Biochemist: The target is a pyrin domain-containing protein from Percomorphaceae: MSSDPEEILLGILEDLGHEDFDNFQWYLWHDRVLEGFKSIPKSKLEGLDRKNTVDEMIQAYSIHTLKVTKMVLEKMKMMGLWEKHEKKIPKPEGKSWKHENLMMF

The starting minibinder is: NPPKSLEDLNDEEKEDFGEIRYFILSRLLKIFKKAKKKKNPIKYFKKKAKKFKKQTKKSLKKYAPDQPKAVEEVLDEMEEIYLELLKKLQ

Modelled complex:
Amino acid sequence: MSSDPEEILLGILEDLGHEDFDNFQWYLWHDRVLEGFKSIPKSKLEGLDRKNTVDEMIQAYSIHTLKVTKMVLEKMKMMGLWEKHEKKIPKPEGKSWKHENLMMF
Amino acid sequence: NPPKSLEDLNDEEKEDFGEIRYFILSRLLKIFKKAKKKKNPIKYFKKKAKKFKKQTKKSLKKYAPDQPKAVEEVLDEMEEIYLELLKKLQ
């Protein structure tokens, strides 16, 4: 089975050095970066490690979590990192996509 | 003039909807796997999955109010996934 969204996002954040991870969180609590999406309050993010930051993002953004991740990486000029991990995201096309994933269970 | 289906979307829209569809599948599978470990798997799965479906319907309609056909196709797909997983618990 392909990695789930939590694992993909965690992999992205673990590829960030400390300074870049701090910047990633900075973009999450600033409204201007997240056009169309509510920011996560600084009080919820400050001091969190990468794993707990993933949990906060999923709680805040649910089905939009990967889009918000892409938006932040774009603002950080780190689209190469997005593209590296995007390969792990299945691309749903046609009716066989759903069938193949469900048959593994 | 006619509302656009998922396959009529441009590349960026297809990517955005594709990530949503992936998240929906992954979340329902996560709920399903957790339900298999419960004393009453069907009760657990129905409760948690229905809550997620309700939240997802609301969020998706807010996200893409101008793409009602694509939204309905995603919601239909989510329902099909839900029903198939429910069948596997029975």

How does it sit?

Structural biologist: Its first helix lies across the target's Pro5, Ile63, Leu66 and Trp97. The second meets the target's Ile63 and His64, and the third its Lys98, Leu102 and Phe105. All structures and binding effects here are computed, not measured. Mutations are always in the binder, and the residues they contact are the target's.

Biochemist: Take isoleucine in place of Phe23, which rests on Pro5, Ser62 and Ile63, and histidine in place of Ser59, which hydrogen-bonds to His64. Is the binder improved?

Structural biologist: It appears not; predicted binding worsens greatly. Ile23 trades Ser62 for Leu66, and His59 meets Ile63 without the hydrogen bond. Losing either the ring or that bond could be responsible.

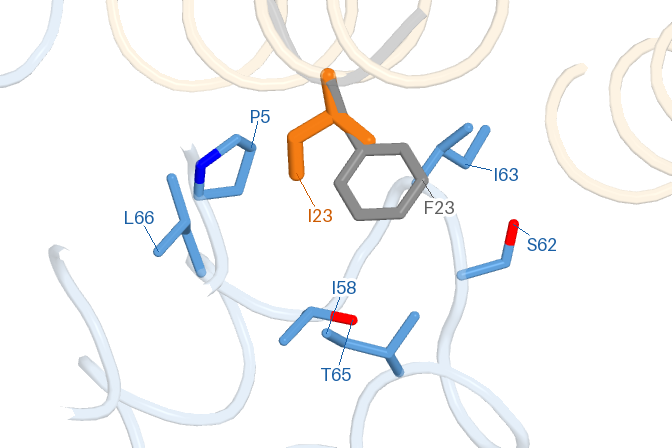
Isoleucine in place of Phe23 near Pro5, Ile63 and Leu66, with the old side chain gray, the new orange and target residues blue. Each close-up shows one of several predicted models, with close polar atoms joined by dashes; some don't hold up in repeat predictions, and the text doesn't count them.

Biochemist: Arg27 pairs with Glu6, and Leu29 touches Phe105. Do histidine in place of Arg27 and phenylalanine in place of Leu29 weaken the interaction?

Structural biologist: No, the modelled interaction is essentially unaffected. Phe29 keeps Phe105 while His27 has no lasting partner, so that salt bridge seems dispensable.

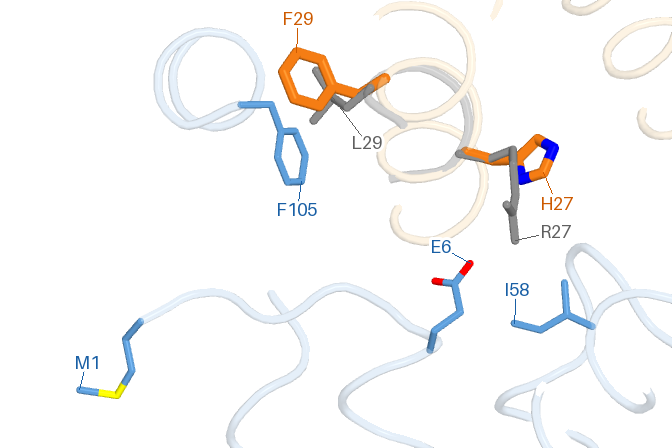
Histidine at 27 and phenylalanine at 29, with the target's Glu6 and Phe105.

Biochemist: Now isoleucine in place of Arg21, against Pro92 and Trp97; arginine in place of Lys30, paired with Asp4 and Glu6; and leucine in place of Glu80, paired with Lys98. What happens to the complex's strength?

Structural biologist: Nothing notable is predicted. Ile21 retains Trp97, and Arg30 both salt bridges. Leu80 lets go of Lys98, but the binder's Glu77 pairs with it instead, perhaps compensating.

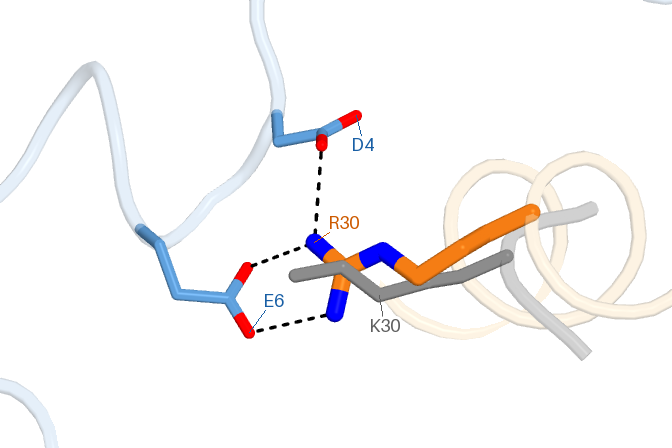
Arginine in place of Lys30, beside the target's Asp4 and Glu6.

Biochemist: What follows from methionine in place of Ile24, which grazes Ile63; threonine in place of Leu25, against Trp97 and Asn101; and tryptophan in place of Glu84, against Leu102?

Structural biologist: Computed binding becomes weaker. Met24 finds no stable partner, and Trp84 adds a hydrogen bond to His99. Small, polar Thr25 only skims Trp97, Leu102 and Phe105, possibly leaving that hydrophobic patch underfilled.

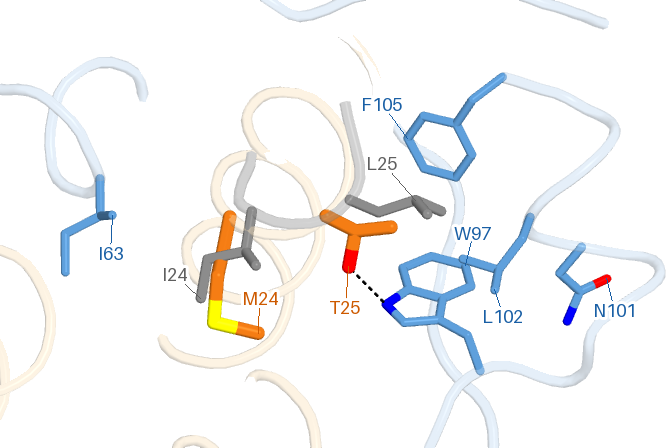
Methionine at 24 and threonine at 25, with the target's Ile63, Trp97 and Leu102.

Biochemist: Is the binder improved by histidine in place of Tyr63, which lies against His64 and Lys67, with tyrosine in place of Ala64, a loop residue with no regular contact?

Structural biologist: It appears so in the predictions, and this mutant becomes the incumbent. His63 touches Phe37 and His64, while Tyr64 brushes His64 and Lys67. The two rings may cover this patch better, though their contributions cannot be separated.

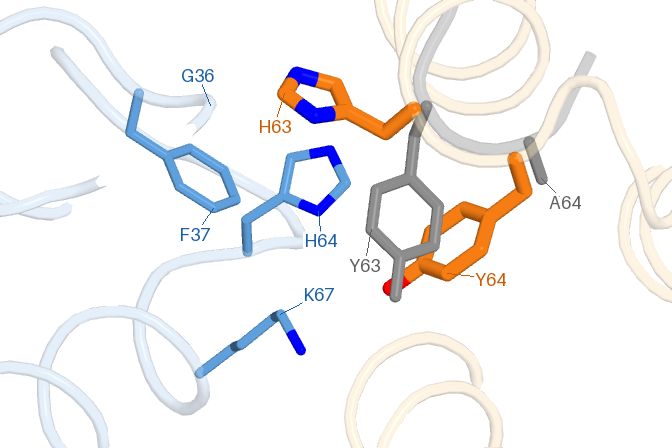
Histidine at 63 and tyrosine at 64, near the target's Phe37, His64 and Lys67.

Biochemist: Arg21 now touches Pro92 and bonds to Gly94's backbone, while Lys58 has no lasting contact. Do glutamine in place of Arg21 and glutamate in place of Lys58 weaken the interaction?

Structural biologist: No, it is predicted to stay much the same. Gln21 keeps only Pro92, and Glu58 stays unengaged, so neither positive charge looks necessary.

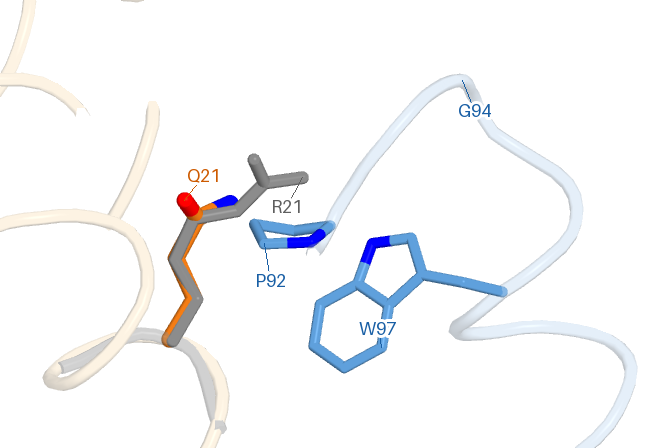
Glutamine in place of Arg21, by the target's Pro92, Gly94 and Trp97.

Biochemist: What do alanine in place of Ile20, on the target's Ile63, and phenylalanine in place of His63, on Phe37 and His64, do to the complex?

Structural biologist: They weaken it, as modelled. Both keep their partners and Phe63 adds Lys67, but the binder's Phe52 loses the target's Ile63. Thinner packing there, or the loss of histidine's polar ring, might explain it.

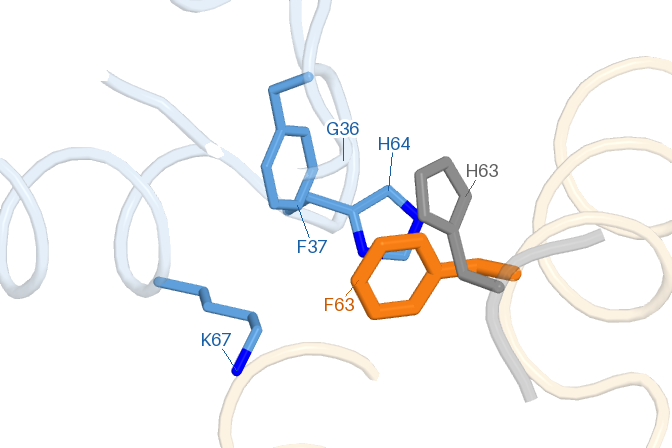
Phenylalanine in place of His63, near the target's Phe37, His64 and Lys67.

Biochemist: Glu19 touches Leu66, Trp82 and Ile89. Tyr22 sits among Pro5, Ile8, Leu66, Ile89 and Pro90, bonding to the backbone of Ser3 and Asp4. Phe32 meets Phe105. What follows from phenylalanine in place of both Glu19 and Tyr22, with alanine in place of Phe32?

Structural biologist: Predicted binding becomes stronger, making this the incumbent. Phe19 adds Lys67, Phe22 gives up the hydrogen bonds and gains Met1, and Ala32 still reaches Phe105. A ring plausibly suits position 19's hydrophobic surroundings better than a carboxylate, though that mutation isn't isolated.

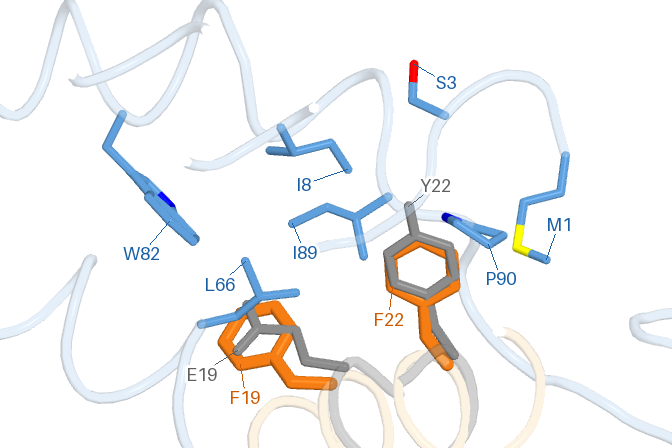
Phenylalanines at 19 and 22, among the target's Ile8, Leu66, Trp82 and Ile89.

Biochemist: Is the binder improved by methionine in place of that Phe19; phenylalanine in place of Leu25, now against Met1, Trp97, Lys98 and Leu102; and methionine in place of Ser26, on Pro5?

Structural biologist: It appears not; computed binding hardly changes. Met19 keeps the same partners, Phe25 exchanges Met1 for Asn101, and Met26 adds Asp4. Sizeable hydrophobic groups seem able to substitute at 19 and 25.

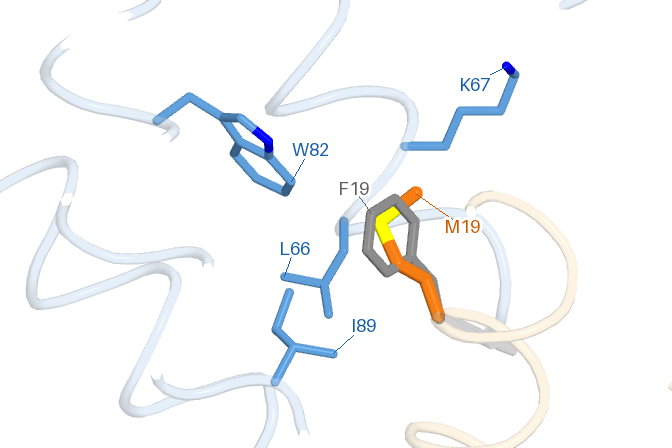
Methionine in place of Phe19, with the target's Leu66, Lys67, Trp82 and Ile89.

Biochemist: Lys33 touches Phe105, while Glu77 hydrogen-bonds to Trp97 and pairs with Lys98. Do arginine in place of Lys33 and valine in place of Glu77 weaken the interaction?

Structural biologist: No, the predicted interaction is essentially unaffected. Arg33 keeps Phe105, and Val77 merely leans on Trp97. Those polar bonds may add little over hydration by water.

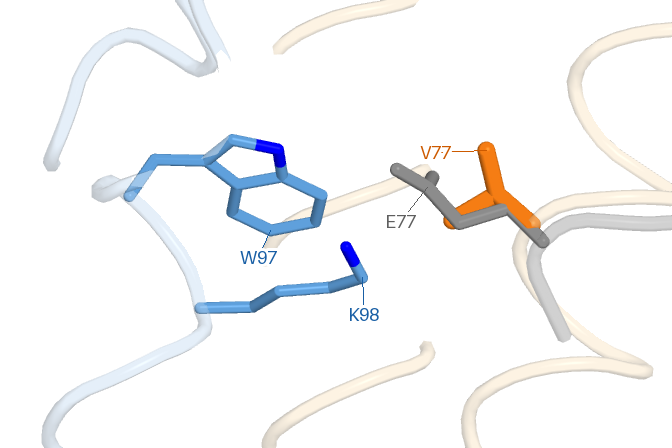
Valine in place of Glu77, beside the target's Trp97 and Lys98.

Biochemist: Consider isoleucine in place of Phe19, against Leu66, Lys67, Trp82 and Ile89; isoleucine in place of Arg21, against Pro92 and Trp97; and glutamine in place of Ser59, His64's partner. What happens to the complex?

Structural biologist: It is predicted to weaken. Ile19 loses Lys67, Ile21 loses Pro92, and the binder's positions 59 and 63 both stop hydrogen-bonding to His64. Ile21 was tolerated earlier, so I suspect the shorter reach at 19 or those missing bonds.

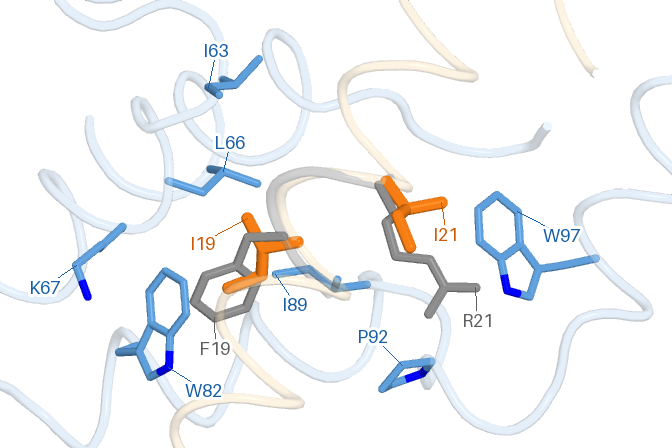
Isoleucines at 19 and 21, with the target's Leu66, Lys67, Trp82 and Trp97.

Biochemist: What follows from tyrosine in place of Phe22, in the pocket by Ile8, with histidine in place of Ser59 and isoleucine in place of His63, both hydrogen-bonded to the target's His64?

Structural biologist: Modelled binding becomes much weaker. Tyr22 regains Ser3's backbone, but His59 only grazes the target's Ile63, and the new isoleucine touches His64 without bonding and loses Phe37. Every mutant replacing Ser59 has suffered, suggesting a need for something small and polar.

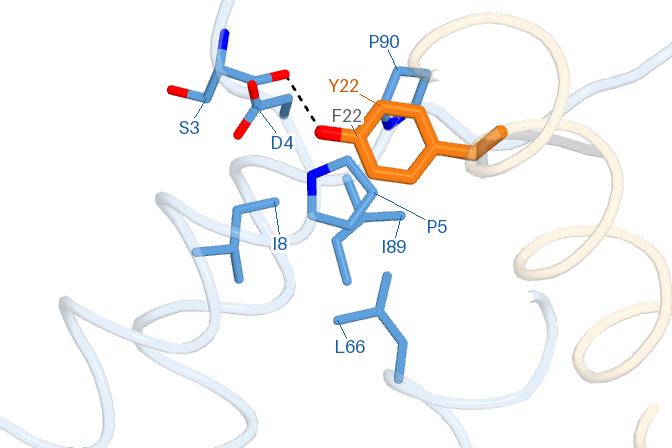
Tyrosine in place of Phe22, among the target's Ser3, Pro5, Ile8 and Leu66.

Biochemist: Is the binder improved by tyrosine in place of Phe22 again, now with proline in place of Glu84, on Leu102, and phenylalanine in place of Leu89, on Phe105?

Structural biologist: It appears not; the prediction barely moves. Tyr22 keeps the pocket contacts and bonds to Ser3, while Pro84 and Phe89 disengage. Either ring seems acceptable at 22, pointing to positions 59 and 63 for the previous drop.

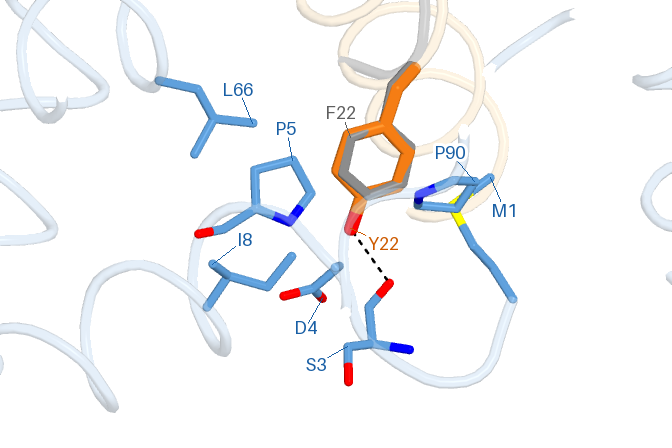
Tyrosine in place of Phe22, with the target's Met1, Ser3, Ile8 and Pro90.

Biochemist: Do tyrosine in place of Phe23, against Pro5, Ile58, Ser62 and Ile63, and glutamine in place of Lys36, against Phe105, weaken the interaction?

Structural biologist: No, computed binding is about the same. Tyr23 loses only Ile58, and Gln36 keeps Phe105. Preserving the ring at 23 may be what matters.

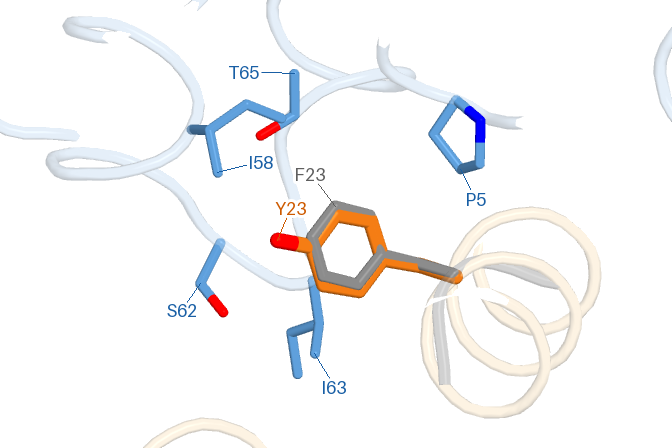
Tyrosine in place of Phe23, near the target's Pro5, Ile58, Ser62 and Ile63.

Biochemist: What happens to the complex with arginine in place of the pocket's Phe22; tyrosine in place of Phe52, on Ile63; and tyrosine in place of Glu77, on Trp97 and Lys98?

Structural biologist: It weakens sharply in the model. Arg22 bonds to Ser3 but abandons Ile8, Leu66, Ile89 and Pro90. Tyr52 scarcely reaches Ile63, and Tyr77 keeps only Lys98. Vacating the hydrophobic pocket is probably costly, though the tyrosines may contribute.

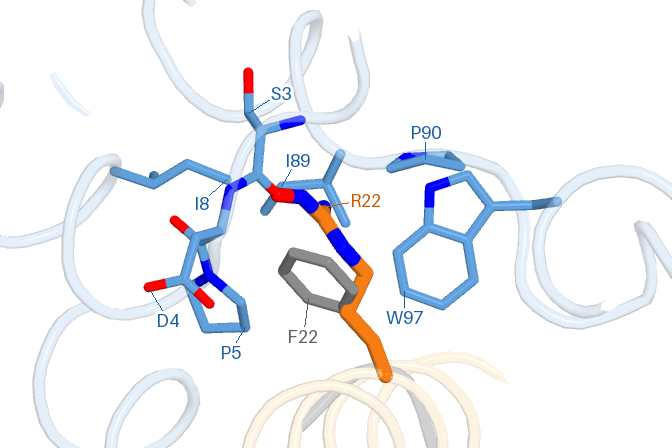
Arginine in place of Phe22, with the target's Ser3, Pro5, Ile8 and Trp97.

Biochemist: What follows from phenylalanine in place of Arg21, on Pro92 and Trp97; asparagine in place of Arg27, paired with Glu6; and arginine in place of Tyr64, brushing His64 and Lys67?

Structural biologist: Predicted binding becomes far weaker. Phe21 keeps both partners, Asn27 hardly meets Glu6, and Arg64 touches His64 but brings positive charge near Lys67. Since other mutations at 21 and 27 were tolerated, repulsion is a plausible cause.

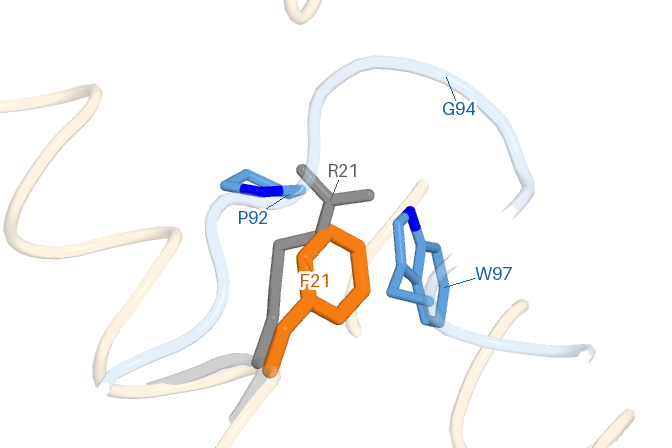
Phenylalanine in place of Arg21, by the target's Pro92, Gly94 and Trp97.

Biochemist: Which design is best overall?

Structural biologist: The incumbent carrying Phe19, Phe22, Ala32, His63 and Tyr64. It is predicted to bind far better than the start, with a confidently modelled interface: NPPKSLEDLNDEEKEDFGFIRFFILSRLLKIAKKAKKKKNPIKYFKKKAKKFKKQTKKSLKKHYPDQPKAVEEVLDEMEEIYLELLKKLQ

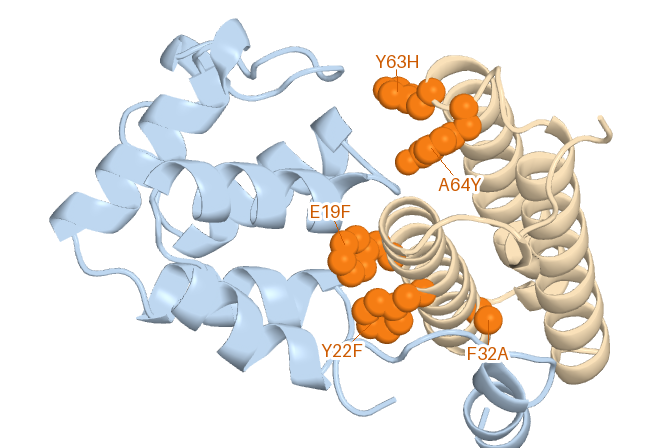
The final complex, target pale blue and binder pale orange, with mutated side chains as orange spheres.

Biochemist: So what does this target want from a binder?

Structural biologist: The predictions favor a hydrophobic first helix face: phenylalanine or methionine at 19 against Leu66 and Trp82, aromatic rings at 22 and 23 around Pro5, and leucine or phenylalanine at 25 on Trp97. They favor keeping Ile20 and Phe52 on the target's Ile63, and Ser59, His63 and Tyr64 around its His64. The binder's salt bridges at 27, 77 and 80 look more negotiable. Though the evidence comes from combined mutations, the predictions argue against charge at 22, smaller side chains at 20 or 25, bulk at 59, and positive charge at 64 beside the target's Lys67.